# Designing a nanobody against a PepSY domain-containing protein

Target, a PepSY domain-containing protein from Candidatus Lokiarchaeota: MNESLNSLFSRWNELNAQIAQDLGSFDFESIKKIRKEQKQIENSIYDEVLLKAPQDIKQILPEECGEMEMGYEMSKNKFYFVMEAPDQDEEGPMILDAITIDSSGNVELIKDFEPPE

Starting nanobody, numbered sequentially along its chain: DVQLVESGGGSVQAGGSLRLSCAASGKTFRINAAGWFRQAPGKEREGVAAGKAVFGDTYYADSVKGRFTVSLDNAENTVYLQMNSLKPEDTALYYCAAPSKLSSIVFSEEEYDYWGQGTQVTVSS

Predicted complex (target, then binder):
Amino acid sequence: MNESLNSLFSRWNELNAQIAQDLGSFDFESIKKIRKEQKQIENSIYDEVLLKAPQDIKQILPEECGEMEMGYEMSKNKFYFVMEAPDQDEEGPMILDAITIDSSGNVELIKDFEPPE
Amino acid sequence: DVQLVESGGGSVQAGGSLRLSCAASGKTFRINAAGWFRQAPGKEREGVAAGKAVFGDTYYADSVKGRFTVSLDNAENTVYLQMNSLKPEDTALYYCAAPSKLSSIVFSEEEYDYWGQGTQVTVSS
């Protein structure tokens, strides 16, 4: 791959921090520009997920990550794509699943995901 | 239709605190991101704070950083805005807003699909 997952994770996180600063003034034009680059990074990371996921995980993955919330856990160097779990009841707390990829390209599915913190 | 309902507004002296709440009507809509906006008489509506539920990212207008805290409670399907060290300049009608999708961007008003009717906050000197 031309750009390491470490580089993509770091750049994603840096852009996330820039958004937090620009959101302080609610400068939407600046934020739109930053989000354009951030979305390209998210798509690049998700392409690696689709390429490297075990077959049983790959079969259930959406083709695109646009319906997911993303996060980066620096201490574990893992990137997260979080989605609503399938076939859940409409009542009660939302059940989430997460797809993770680490800097080595290991892809895992976490059922009933509890967000860090 | 989903309706957001704000509560907790009122009158307070400068330096005081208020906590605003925002809940969705019905149980078929899950709040996974939210924003707070405010509009003072004769002024344009402005963003105050926003947050995402899953990873807990929060964002604040410079005028309220350090004084206001947004939080989302997934179990109660409720959004809060804790307002401390209130100033007369904080007097406004406060709105909560939420997007319809988990992935939605909280960074522009157009991304917010549902809006409340507002709750008044009045800060006297």

All structures and binding outcomes here are computer predictions, not measurements.

## Trial 1: V54H, F55Y, S103N

These three swaps rank far worse, with no reliable pose. In the starting design, the first reference, CDR2's V54 and F55 lie against the target's strands, including E69 and V82, while CDR3's S103 only grazes the target. Polar groups may suit this partly hydrophobic surface poorly, though no swap is tested alone.

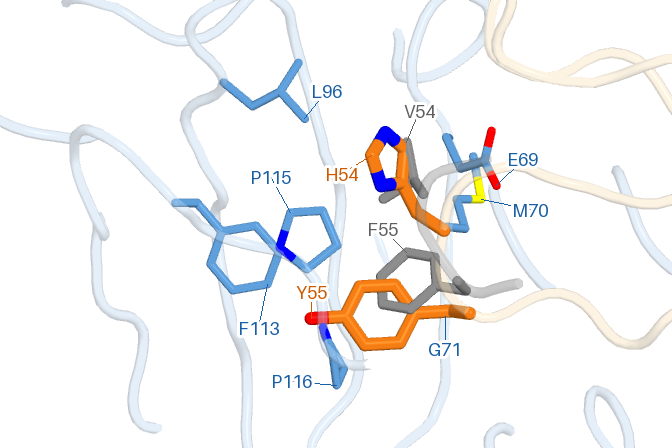
F55Y and V54H near target E69, M70 and F113, with old side chains gray, new ones orange and target residues blue. In every panel, a dashed line is a polar contact in that particular model; only those that persist from model to model count as bonds in the text.

## Trial 2: T28V, Y59L

This pair is predicted to be severely damaging, and the binder's placement becomes uncertain. CDR1's T28 merely brushes target E90, whereas CDR2's Y59 rests on the helix at target A20 and L23. Losing that broad ring is the likelier cause.

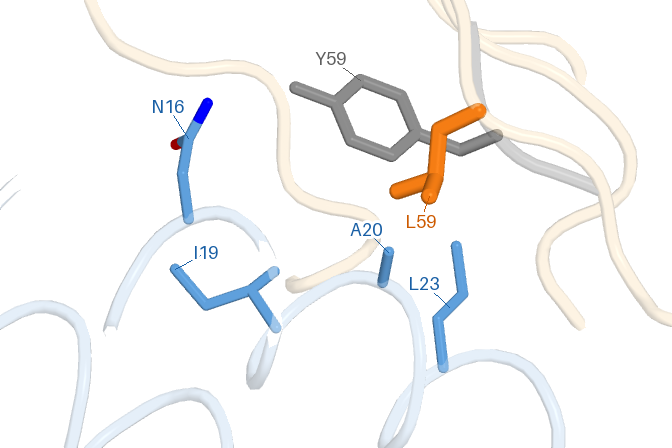
Y59L beside target I19, A20 and L23.

## Trial 3: R30H, V54M

The model tolerates both swaps, ranking the design about level with the unchanged reference. In CDR1, H30 keeps the arginine's contact with target M94, and M54 meets target E69, V82 and P115 as valine does. Binder K52 gains a salt bridge to target E69 while binder F55 loses contact with it.

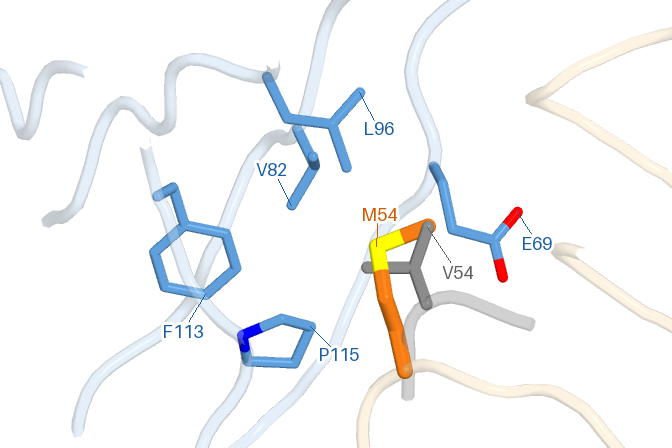
V54M among target E69, V82 and P115.

## Trial 4: L102N, S108L

These CDR3 swaps rank better and become the reference. Position 102 leaves target M83 to skim G66, E67 and M68, and L108 offers target F28 more hydrophobic surface than serine does. The pose shifts: binder V54 hydrogen-bonds through its backbone to target E69, while binder S104 and I105 reach target R35 and I31. Either swap could drive the gain.

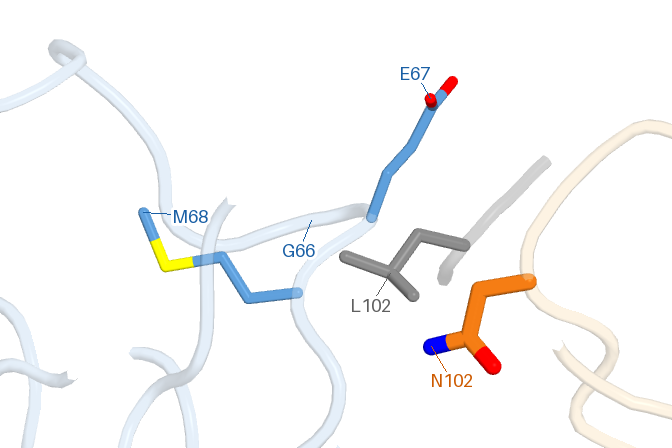
L102N near target G66, E67 and M68, with the old binder laid onto the new pose.

## Trial 5: K52M, F55V, F107W

By the model, this variant is far less likely to bind, and no dependable pose emerges. Binder F55 normally covers target M70, G71, Y80, V82 and F113, an area valine probably cannot fill. Tryptophan may also crowd CDR3's contact with target L23, F26 and F28. CDR2's K52 has little contact to lose.

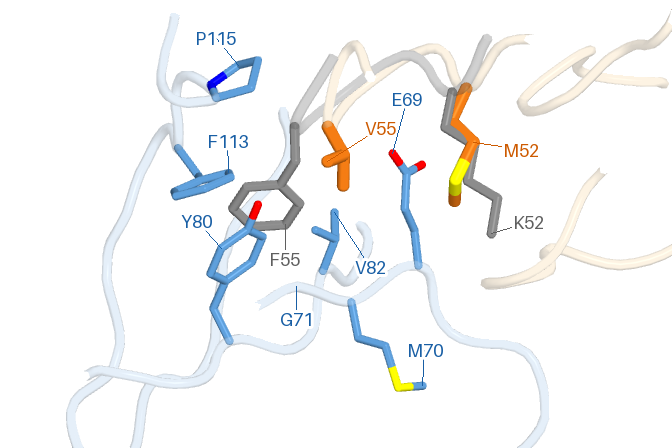
F55V and K52M near target E69, Y80 and V82.

## Trial 6: R30K, G56L

The design ranks far worse. K30 still meets target M94 but lacks arginine's hydrogen bonds to the backbone of target D89 and E90. CDR2's L56 just reaches target P116 and E117, and replacing glycine may strain the loop. CDR3 gains contacts with target K32, including a salt bridge, but loses others with L23, I31 and R35.

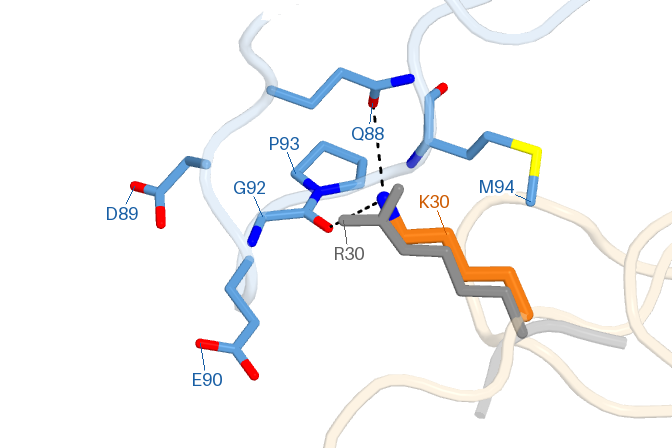
R30K beside target D89, E90 and M94.

## Trial 7: K52R, S104N, F107I

This combination is predicted to be damaging. R52 forms a salt bridge to target E69 and a hydrogen bond to the M70 backbone, and N104 trades contact with target R35 for a hydrogen bond to E42. However, the pose shifts, I107 keeps target L23 but loses F26 and F28, and binder I105 leaves target I31. The new polar bonds apparently cannot repay the lost hydrophobic packing.

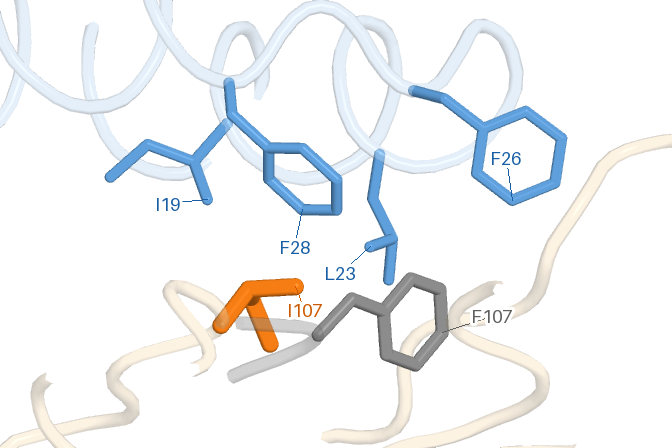
F107I near target L23, F26 and F28.

## Trial 8: F55V, Y59F

These CDR2 swaps rank far worse, and the model cannot place the binder reliably. Valine again removes the ring covering the target's strands, while F59 drops only the hydroxyl from the ring beside target A20 and L23. The larger change at 55 is the stronger suspect.

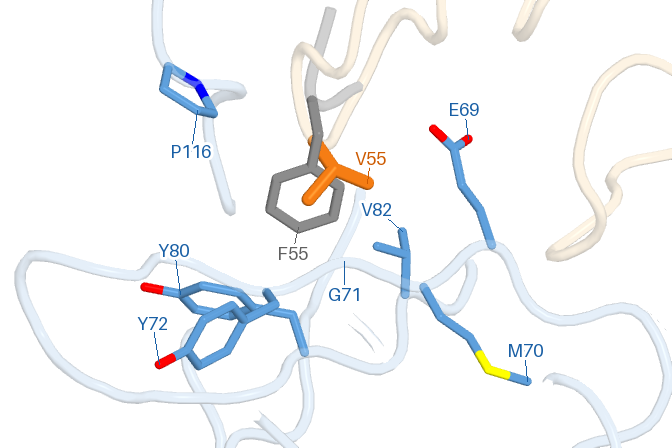
F55V against target M70, G71, Y80 and V82.

## Trial 9: R30H, K52I, F107Y

Binding becomes less likely, by the model. H30 loses the hydrogen bonds to target D89 and E90, and I52 lies against target E69 with no charge to offer. In a shifted pose, Y107 keeps target L23 but exchanges F26 and F28 for I19, I31 and R35. Binder residues 104 to 106 also lose contacts, suggesting a poorer CDR3 fit.

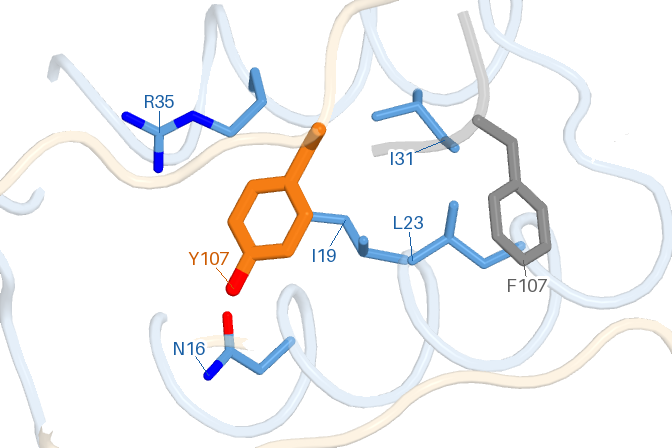
F107Y near target I19, L23, I31 and R35, with the old binder laid onto the new pose.

## Trial 10: Y59H, L108Y

This pair ranks worse. H59 retains target A20 and L23, and Y108 extends from target F28 to K32. The pose moves, however: binder K27 gains hydrogen bonds to the target's D89 and G92, but framework D62 loses its backbone bond to target G24, and binder F107 leaves target F26. Those losses seem to outweigh the gains.

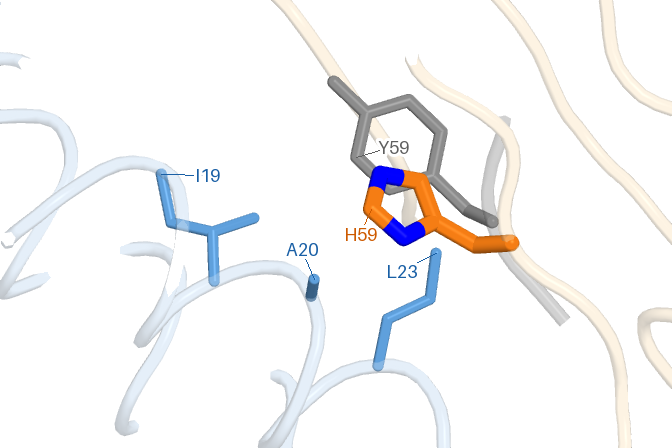
Y59H beside target I19, A20 and L23.

## Trial 11: F29S, S104Y, F107L

These swaps are predicted to be strongly advantageous and give a new reference. Y104 keeps serine's contact with target R35, where an aromatic ring can lie along the arginine. L107 retains target L23 and F26 but not F28, and CDR1's position 29 makes no lasting contact either way. Binder V54 loses its hydrogen bond to target E69, so the contacts alone do not explain so large a gain.

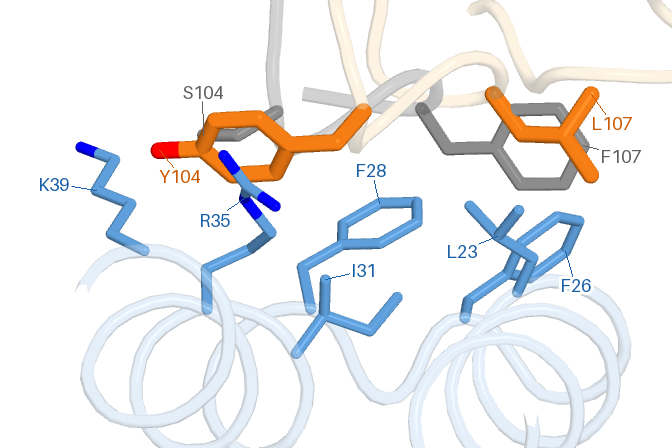
F107L and S104Y near target L23, F26 and R35.

## Trial 12: R30K, N102D

The pair ranks worse, although K30 sits closer against target M94 than arginine does. In this reference, N102 hydrogen-bonds to the backbone of target E67 and M68, and D102 loses both bonds. Aspartate lacks asparagine's hydrogen-bond donor and brings negative charge to an acidic loop, a plausible reason for the decline.

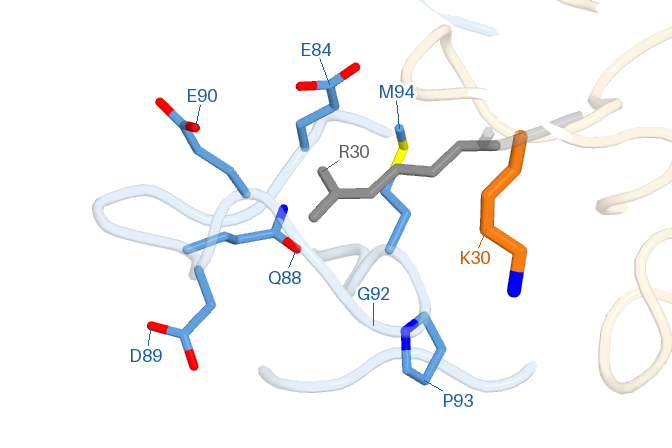
R30K beside target D89, E90 and M94.

## Trial 13: N102L, Y104S

Restoring these two starting residues is predicted to be severely damaging. L102 cannot make asparagine's side-chain hydrogen bonds and only skims the target, while S104 no longer holds target R35. Other binder contacts with target F26, K32 and F113 also disappear. N102 and Y104 evidently matter as a pair, though their shares are unresolved.

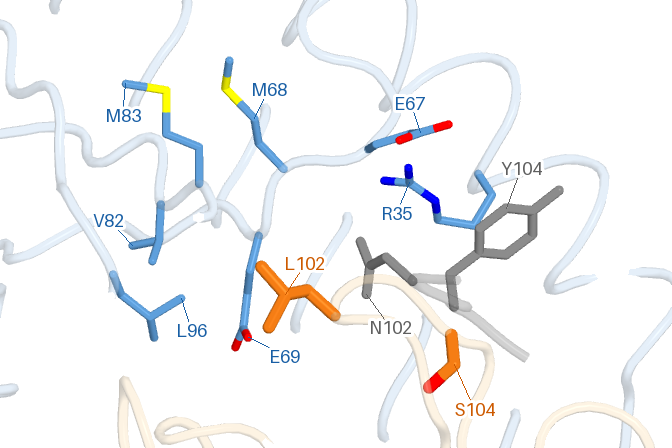
N102L and Y104S near target E67, M68 and R35.

## Trial 14: R30S, N32K, Y104V

This variant is less likely to bind, by the model. S30, like arginine, only grazes target M94. CDR1's position 32 goes from brushing target E69 to meeting M94 and forming a salt bridge with E84. Yet V104 loses target R35, and binder contacts with target F26 and F113 lapse, again pointing to the value of tyrosine at 104.

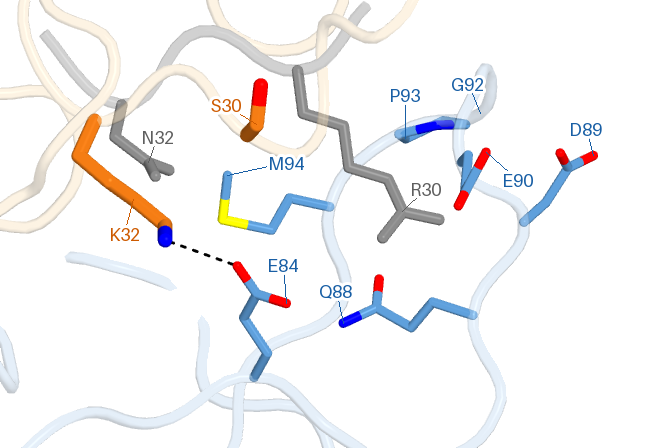
N32K and R30S near target E84 and M94.

## Trial 15: N32K, P99L

Together these swaps rank better and become the reference. Neither binder K32 nor CDR3's L99 makes lasting target contact, so the effect is probably indirect, perhaps through loop shape. Framework E46 now meets target F26, and binder K52 turns its contact with target E69 into a salt bridge, although binder V54 leaves target F113.

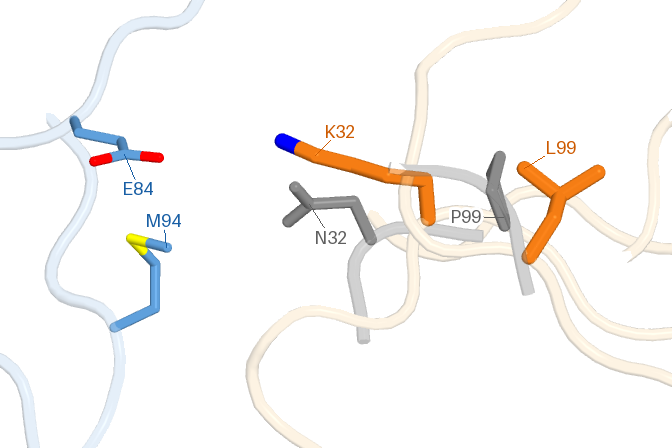
N32K and P99L, with target E84 and M94.

## Trial 16: Y59R, N102D, I105V

The model predicts these swaps to be damaging. R59 keeps target A20 and L23, and CDR3's V105 retains target F28 and I31 while exchanging K32 for L23. D102 again loses the backbone hydrogen bonds and now sits near the like charge of target E69, whose salt bridge with binder K52 breaks. Charge repulsion is a likely contributor.

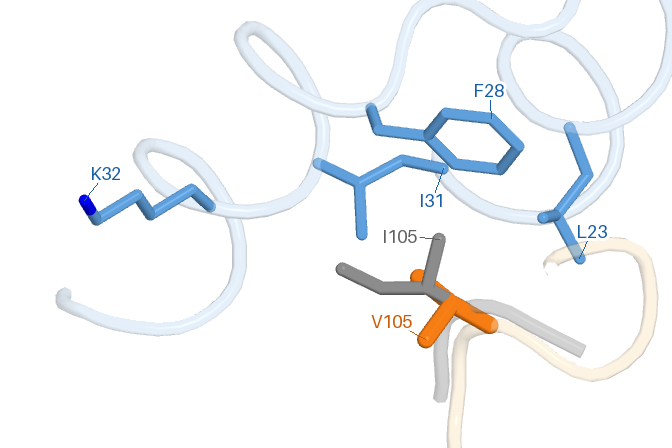
I105V among target L23, F28, I31 and K32.

## What the predictions favor

The best design comes from trial 15 and ranks far better than the start, with a confidently modelled interface. It carries F29S, N32K, P99L, L102N, S104Y, F107L and S108L.

Final nanobody: DVQLVESGGGSVQAGGSLRLSCAASGKTSRIKAAGWFRQAPGKEREGVAAGKAVFGDTYYADSVKGRFTVSLDNAENTVYLQMNSLKPEDTALYYCAALSKNSYIVLLEEEYDYWGQGTQVTVSS

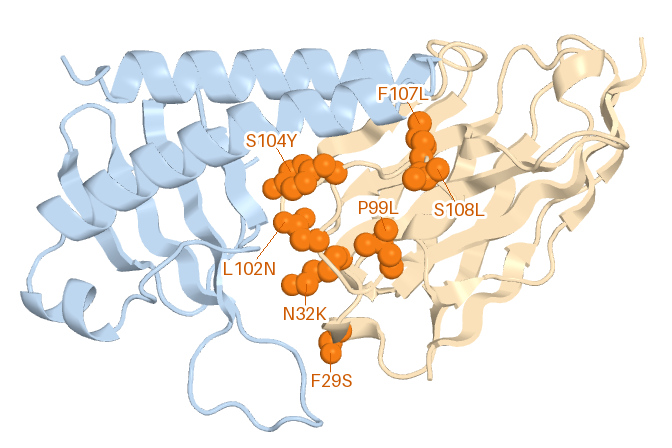
The final complex, with the target pale blue, the binder pale orange and side chains that differ from the start as orange spheres.

On the target's strands, the predictions favor phenylalanine at binder position 55, covering M70, G71, Y80 and V82, with a hydrophobic neighbor, valine or methionine, at 54. On its helical face, they favor binder Y59 against A20 and L23, aliphatic I105, L107 and L108 across the patch of L23, F26, F28 and I31, and Y104 against R35. Binder D62 adds a backbone hydrogen bond to target G24. Around target E67 to E69, they favor a neutral hydrogen-bond donor at binder 102 and lysine at 52.

Because swaps are tested in groups, these preferences are inferences. The predictions argue against replacing binder F55 or Y59, placing an acid at 102, shrinking Y104, or adding salt bridges and hydrogen bonds at the expense of packing on the target's helices.